One serine on acyl carrier protein stands out from everything around it: in this family it carries the phosphopantetheine arm that holds growing acyl chains. Beside it lies a patch of mostly greasy side chains, and that patch is where a nanobody is being asked to sit. The target here is the acyl carrier protein from Arcobacteraceae.

Target sequence: MENVDKRVLKVLKSINSIGNFENSNNFLVDGLVDSLDIIRLITLLETEFEISINALDIVPENFDSINSIIKLINSKN

Starting nanobody: QVQLQESGGGLVQPGGSLRLSCAASGTIAGILAIGWYRQAPGKERELVASILSDGTIEYAESVEGRFTISRDNVKNTLYLQMNSLKPEDTAMYYCRDIWSNSWGQGTQVTVSS

The two are predicted to dock like this:
Amino acid sequence: MENVDKRVLKVLKSINSIGNFENSNNFLVDGLVDSLDIIRLITLLETEFEISINALDIVPENFDSINSIIKLINSKN
Amino acid sequence: QVQLQESGGGLVQPGGSLRLSCAASGTIAGILAIGWYRQAPGKERELVASILSDGTIEYAESVEGRFTISRDNVKNTLYLQMNSLKPEDTAMYYCRDIWSNSWGQGTQVTVSS
């Protein structure tokens, strides 16, 4: 799928429509998502990209930026 | 930081059973990913079993069918029921909150004839 970064951003905006994800270096530090949002983010990413996110993937470093999420998605393909 | 304390380890013969407990200082139901690791002498820690907040459970191939992970959200306790124990299951067993990278102190399991 083309434009993986735009697809990730779309998912993030579905969780927090006003969040400035594109200019954030760390979503968790910047308060753009909380722990309940991470649960929902995981489900949405699994559906959007047809991947399985496992227990070892569920660490802050994998969900704190668009680039981190893209790296996680790519590790599953 | 969630504090974790393991118990239930001991010496058991091959084929025996043990149940490990991990008491959490906070609400265990809110933990995104929690699991049991083990470290045998001279080896790296390995994930044995895990539960995600949505209830999804995973097992290492070496223990699948013999070990059962569960949690009690009222008692804030994670369990590992270990059946059909083998000498290769001998290890220090750790409870870990994977998201926060919080570890317990460990409980020793020794399977020996």
């Amino acid at each position: 799928m083309e434009n993986v970064d735009k697809r990730v951003l779309k998912v993030l905006k579905s969780i927090n429509s006003i969040g400035n994800f594109e200019n954030s270096n760390n979503f968790l530090v910047d308060g753009l998502v909380d722990s309940l949002d991470i649960i929902r983010l995981i489900t949405l990413l699994e559906t959007e990209f047809e991947i399985s996110i496992n227990a070892l993937d569920i660490v802050p470093e994998n969900f704190d930026s668009i680039n981190s999420i893209i790296k996680l998605i790519n590790s599953k393909n | 930081q969630v504090q974790l304390q393991e118990s239930g380890g001991g010496l058991v013969q091959p084929g025996g059973s043990l149940r490990l407990s991990c008491a959490a200082s906070g609400t265990i139901a809110g933990i995104l990913a929690i699991g049991w690791y083990r470290q045998a002498p001279g080896k790296e820690r390995e994930l044995v079993a895990s539960i995600l907040s949505d209830g999804t459970i995973e097992y290492a191939e070496s223990v699948e069918g013999r070990f059962t992970i569960s949690r009690d959200n009222v008692k804030n306790t994670l369990y590992l029921q270990m059946n059909s124990l083998k000498p290769e299951d001998t290890a220090m067993y750790y409870c870990r909150d994977i998201w926060s990278n919080s570890w317990g102190q460990g409980t020793q399991v020794t399977v020996s004839s």

Numbers run straight along each chain as shown. The serine is the target's S35. Near it are the target's I38, I39 and I42 on one helix, with N54, A55, L56, I58, V59, P60 and F63 further along the chain. The nanobody reaches them mainly through its three loops, CDR1, CDR2 and CDR3. Every pose and every ranking below was computed; nothing was measured at the bench.

What happens if two neighbours in CDR2 turn greasy together, as S53I/D54L? In the starting design the binder's S53 lies against the target's I39, while D54 has no lasting partner.

Result: this design is more likely to bind, by the model, and becomes the working design. I53 keeps I39, and L54 now rests there too. Greasy side chains probably suit I39 better than a hydroxyl and a charge, though the two edits can't be separated.

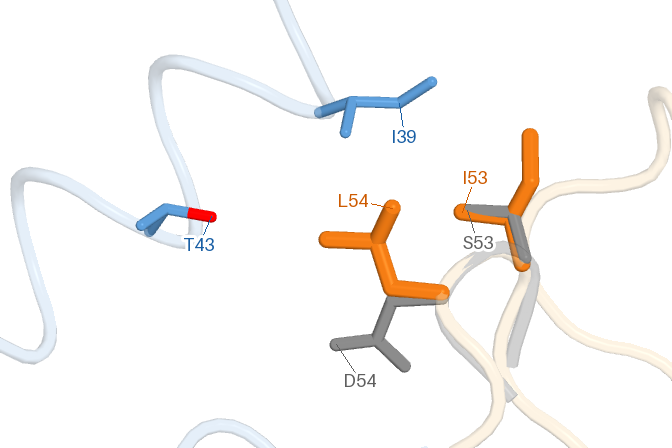
S53I and D54L near the target's I39 and T43, with old side chains gray, new ones orange and target residues blue. Dashes in these pictures mark polar contacts in a single prediction; the text goes by what most predictions agree on, which may be fewer bonds.

Could CDR1 carry a charge at its centre? The next design is L32R/R96K. The binder's L32 sits against the target's I38, I39 and I58; R96, in CDR3, only grazes L56.

Result: it ranks far worse, and the working design stays. The model can't settle on a placement, so there are no new contacts to read. A charged arginine among isoleucines is a likely problem, while R96K, which keeps the charge, is harder to judge.

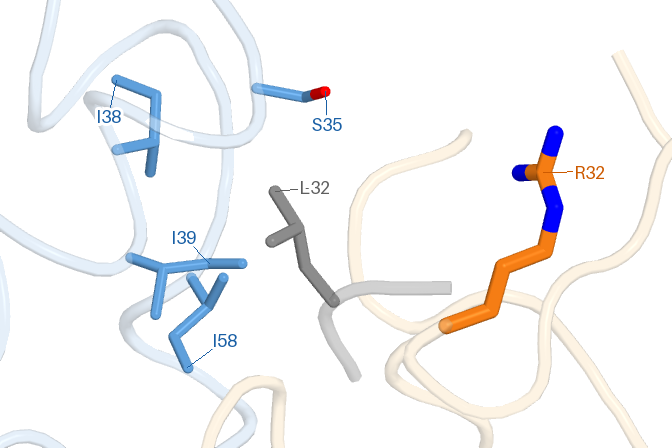
L32R laid onto the earlier design's pose, with the target's S35, I38, I39 and I58.

What about a small residue next door? A33D/E58P changes CDR1 and CDR2 at once. The binder's A33 nestles against the target's A55 and I58. E58 lies by N54 and hydrogen-bonds to the backbone of A55.

Result: far less likely to bind, by the model, so nothing is carried forward. Again no placement is trustworthy. D33 would bring charge to a greasy spot, and P58 can't replace the hydrogen bond made by the glutamate side chain; either could contribute.

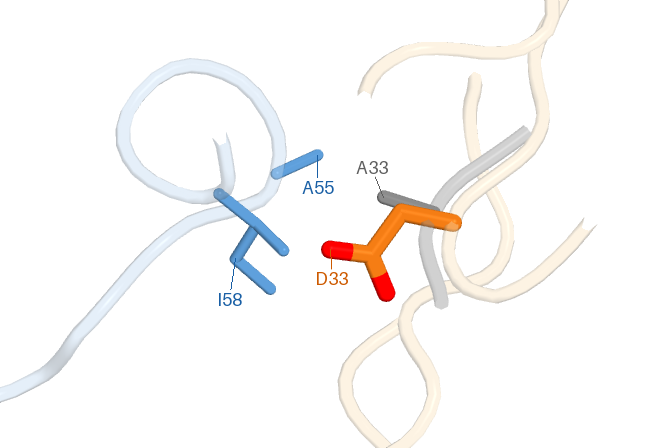
A33D laid onto the earlier design's pose, with the target's A55 and I58.

Is a bigger greasy residue welcome at 32 if a charge arrives at 53? In L32F/I53D, the leucine being replaced touches the target's I38, I39 and I58, and the isoleucine touches I39.

Result: the model ranks it far worse, and the working design is unchanged. The pose is too uncertain to interpret. The aspartate's charge facing I39 is one plausible fault, but phenylalanine's extra size may matter as well.

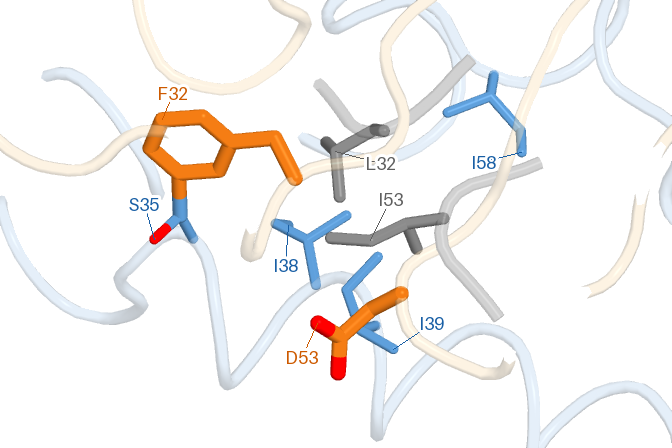
L32F and I53D beside the target's S35, I38, I39 and I58.

Now CDR3, with two swaps that look gentle: I98L/W99F. The binder's I98 rests on the target's A55. W99 is the broadest anchor, reaching L28, I38, I58, V59, P60 and F63.

Result: even so, this design ranks far worse and is dropped. No reliable pose emerges. Phenylalanine is aromatic but smaller than tryptophan, so it may fill the site less well; the leucine's share is unknown.

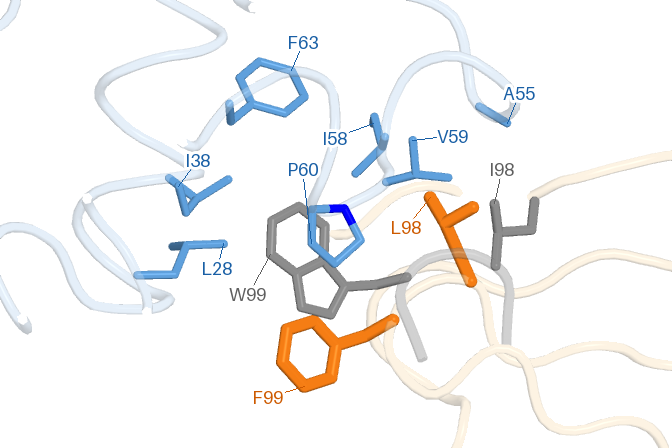
W99F and I98L laid onto the earlier design's pose, with the target's L28, I38, A55, I58, V59, P60 and F63.

How much does the side chain at 53 need to reach? I53A stands alone here, trimming the CDR2 isoleucine that rests on the target's I39.

Result: about as likely to bind as before, by the model, so the working design keeps I53. A53 makes only light contact with I39. The longer side chain seems to add little here, perhaps because other greasy residues already cover that area.

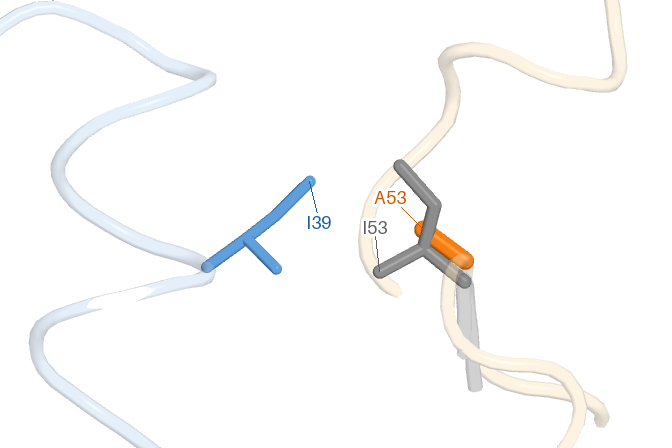
I53A beside the target's I39.

If trimming is one direction, what of growing? I53F/R96G puts an aromatic ring where the isoleucine meets the target's I39, and removes the R96 side chain that skims L56.

Result: it ranks worse, and I53 and R96 stay. F53 reaches both I39 and I42, yet the binder's L54 loses I39 and A33 loses I58. I98 trades A55 for V59, and E58 gains A55. The bulkier ring may disturb its neighbours, but R96G changed too.

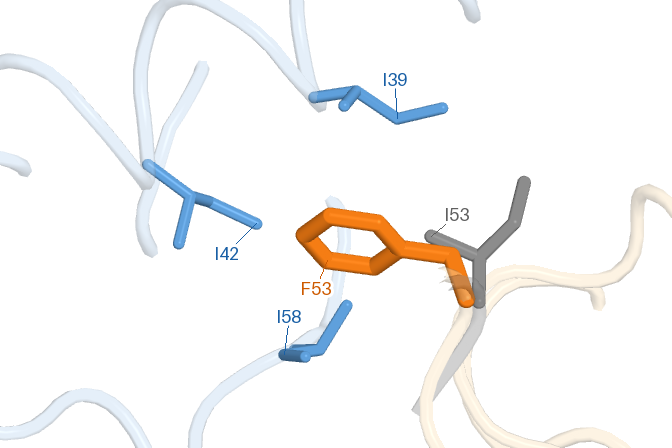
I53F beside the target's I39, I42 and I58.

Would a long, charged side chain find a partner at 52? The edits are G30R/L52K/I57L/S100R. The binder's L52 lies on the target's A55 and I58; the other replaced residues have no steady contact.

Result: there is no real change in the ranking, so the working design stands. K52 keeps A55 and I58, forms a salt bridge with the target's E46 and hydrogen-bonds to the backbone of the target's I53. The rest still touch nothing steadily. Why the added polar contacts bring no predicted gain isn't clear from the contacts.

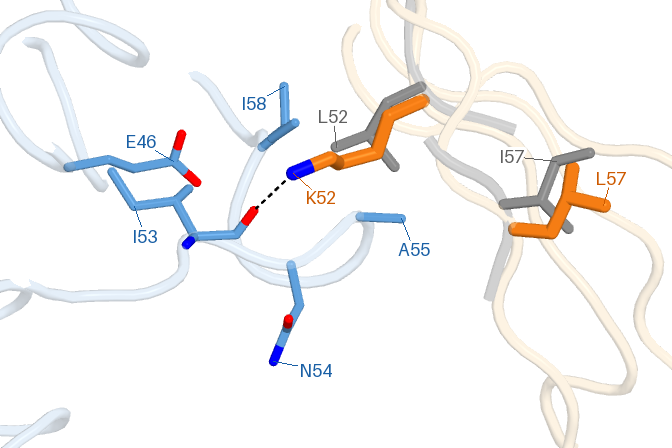
L52K and I57L, with the target's E46, I53, N54, A55 and I58.

Can several conservative swaps be stacked? A33I/L54I/E58Q/R96S tries it. In the binder, A33 touches the target's A55 and I58, L54 touches I39, E58 lies by N54 and hydrogen-bonds to A55's backbone, and R96 grazes L56.

Result: far less likely to bind, by the model; none of the edits is kept. Oddly, I33, I54 and Q58 retain those contacts, and only S96 loses its light touch. Elsewhere L32 gains S35, Y37 gains L56, and L52 swaps A55 for I39, while I98 loses A55. The bulkier I33 may crowd the loops, but the contacts don't settle the matter.

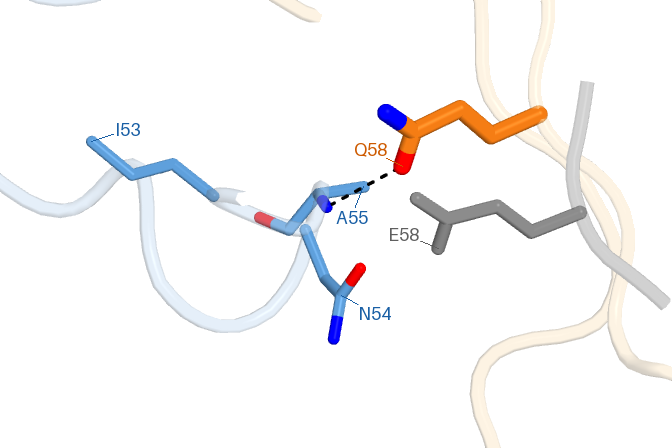
E58Q beside the target's I53, N54 and A55.

Back to 52, this time with a short side chain carrying a hydroxyl. L52T is the only edit, replacing the leucine that covers the target's A55 and I58.

Result: it ranks better and becomes the working design. T52 holds A55 and I58 and adds N54. Nearby, L54 moves from I39 to I42, I98 adds L56, and E58 now hydrogen-bonds to N54 instead of A55's backbone. A smaller, partly polar residue may simply suit this mixed spot.

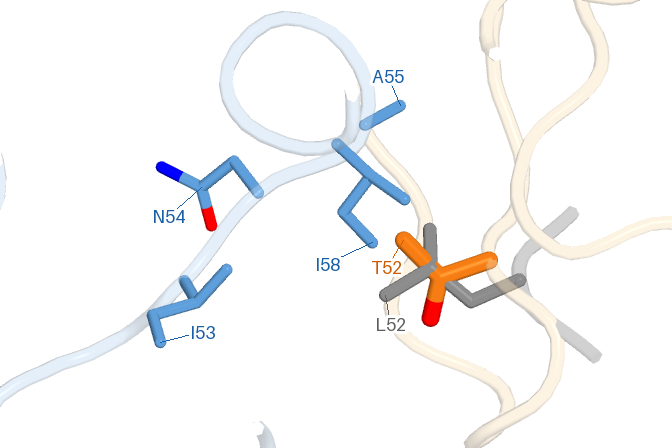
L52T beside the target's I53, N54, A55 and I58.

How much rests on two of the strongest-looking contacts? E58A/W99G cuts both back. The binder's E58 lies by the target's N54 and hydrogen-bonds to it; W99 still spans L28, I38, I58, V59, P60 and F63.

Result: the model puts this far below the working design, which is retained. The pose dissolves into uncertainty. Glycine has no side chain to replace the tryptophan's broad greasy surface, a likely cause, although alanine also gives up the glutamate's hydrogen bond.

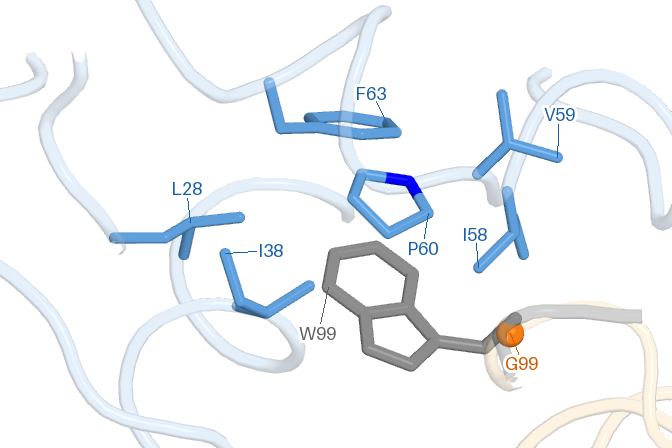
W99G laid onto the earlier design's pose, with the target's L28, I38, I58, V59, P60 and F63.

Does the CDR2 leucine at 52 work in new company? I28L/A33V/T52L/L54D tests a mixture. I28 has no steady contact. The binder's A33 touches the target's A55 and I58, T52 touches N54, A55 and I58, and L54 touches I42.

Result: it ranks far worse, and T52 remains. V33 keeps both partners, L52 loses N54, and D54 holds nothing steadily. L32 also loses I58, I98 loses A55, and E58 turns from N54 to A55's backbone. Swapping a greasy residue for a charged one at 54 could hurt, but four edits share the blame.

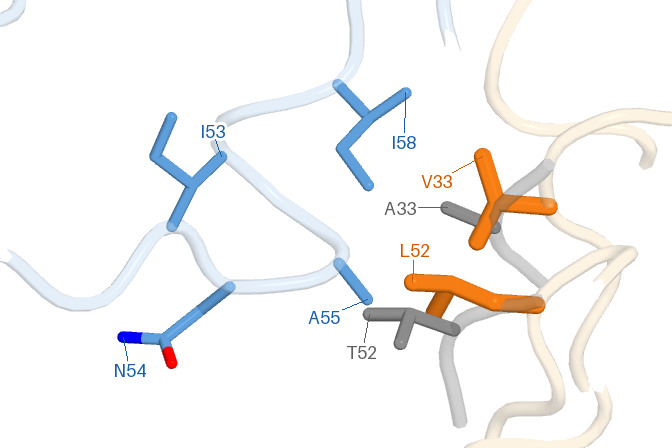
T52L and A33V beside the target's I53, N54, A55 and I58.

What if only two of those edits are made? A33V/L54D leaves T52 in place. As before, the binder's A33 meets the target's A55 and I58, and L54 meets I42.

Result: still far less likely to bind, by the model, so A33 and L54 stay. V33 keeps its partners, but D54 merely brushes I39, and T52 loses N54, A55 and I58. E58 gains contact with A55, including a hydrogen bond to its backbone. The charge at 54 fits poorly with greasy neighbours, though V33's added bulk isn't ruled out.

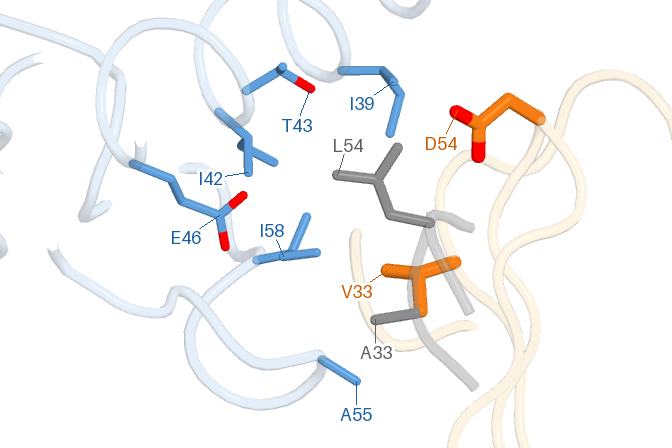
A33V and L54D beside the target's I39, I42, T43, E46, A55 and I58.

Can grease move from one loop to another? A29S/G30L/S50A/I53A does this among other things. The binder's A29 and G30 have no steady contact, S50 skims the target's A55, and I53 lies on I39.

Result: it ranks better, and all four edits enter the working design. L30 now reaches I39, A53 still touches it, and L54 regains it alongside I42. S29 only grazes S35, A50 is little changed, and T52 gives up N54. The new greasy contact from L30 is a reasonable explanation, but not an isolated one.

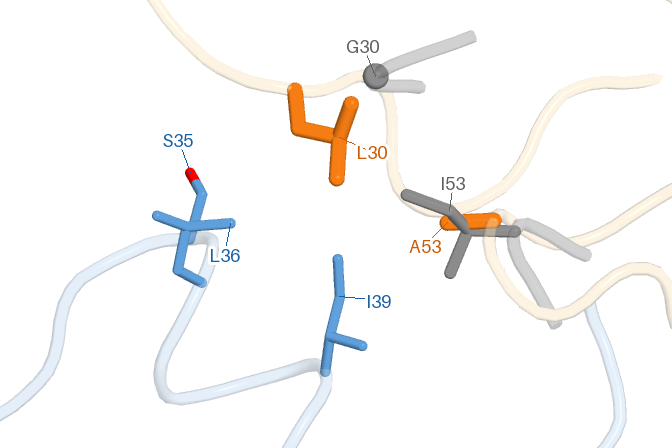
I53A and G30L beside the target's S35, L36 and I39.

Would a larger ring at 30 do more? L30W/L32V/A53D/E58T also alters three other contact positions. The binder's L30 and A53 touch the target's I39; L32 spans S35, I38, I39 and I58; E58 lies by N54 and hydrogen-bonds to it.

Result: less likely to bind, by the model, and the working design holds. W30 shifts to D34 and S35, V32 keeps only I58, D53 stays by I39, and T58 just skims N54. S29 gains a hydrogen bond from its backbone to S35. The shorter valine probably covers less of the greasy patch, but it isn't the only suspect.

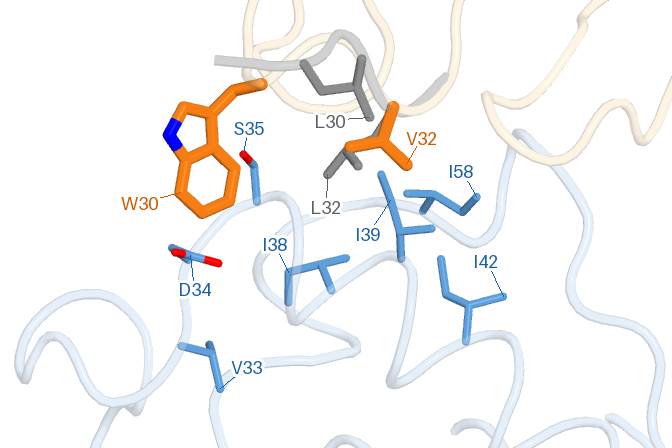
L32V and L30W, with the target's V33, D34, S35, I38, I39, I42 and I58.

Will CDR3 tolerate a negative charge? I98E is a single edit, replacing the isoleucine that rests on the target's A55 and L56.

Result: it ranks worse, so I98 stays. E98 skims A55, L56, I58 and V59 without settling firmly on any of them. A charged side chain is likely a poor match for such greasy company.

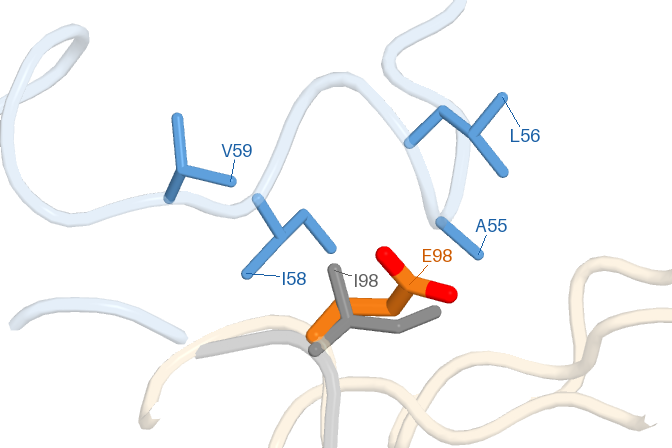
I98E beside the target's A55, L56, I58 and V59.

And a ring at 98, with a smaller residue at 99? In I98H/W99I, the binder's I98 touches the target's A55 and L56, and W99 covers L28, I38, I58, V59, P60 and F63.

Result: the ranking falls far, and neither edit is adopted. H98 keeps its partners and adds a hydrogen bond to A55's backbone. I99, however, keeps only I58, V59 and P60. Losing the tryptophan's size and reach is the likelier weakness, though the edits came as a pair.

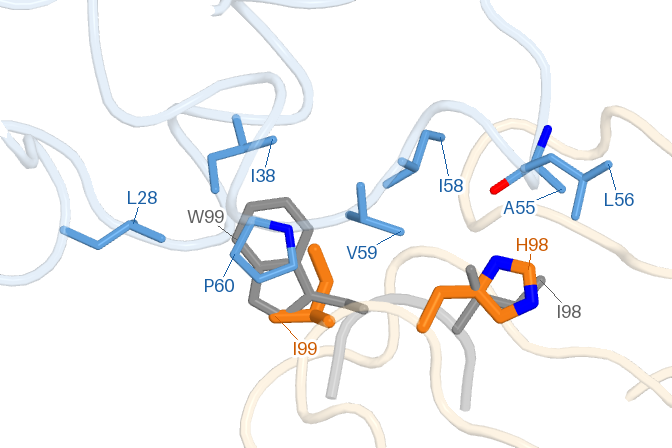
W99I and I98H beside the target's L28, I38, A55, L56, I58, V59 and P60.

The best design overall is therefore the one that took up A29S/G30L/S50A/I53A, on top of the earlier D54L and L52T. It ranks far better than the starting nanobody, and its computed interface is confident.

Final nanobody: QVQLQESGGGLVQPGGSLRLSCAASGTISLILAIGWYRQAPGKERELVAAITALGTIEYAESVEGRFTISRDNVKNTLYLQMNSLKPEDTAMYYCRDIWSNSWGQGTQVTVSS

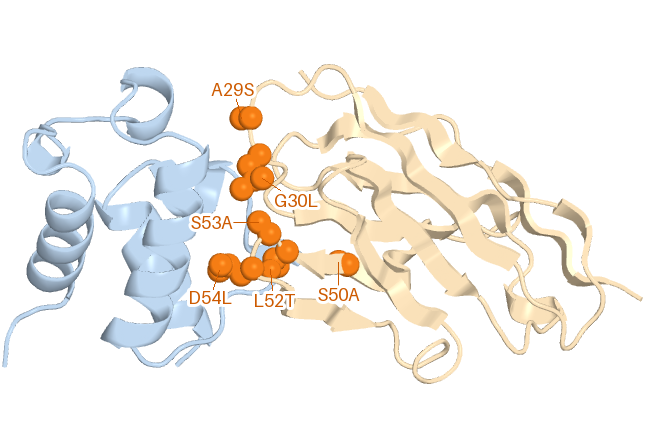
The whole final complex, target pale blue and binder pale orange, with side chains that differ from the start as orange spheres.

What does this target want from a binder? The predictions favor a greasy surface with a few polar touches at its edge. W99 is the broad anchor: phenylalanine, glycine and isoleucine all rank far worse there, though always with a second edit. Beside it, I98 should stay greasy, since glutamate alone lowers the ranking. In CDR1, leucine at 32 is the safest choice seen, and A33 is best kept small; replacements at both did badly, but never alone. L30 came with a gain and touches I39.

In CDR2, threonine at 52 has the clearest support, having improved the ranking by itself. Position 53 is forgiving of size, as isoleucine and alanine rank alike, but aspartate appeared only in losing combinations. At 54, leucine is favored, and aspartate there looks risky. E58 is worth keeping for its polar contact with N54, although its replacements were never tested singly. Above all, avoid putting charge against the isoleucines or shrinking the tryptophan, and treat lessons from combined edits as provisional. Whether any of these designs truly binds remains unknown.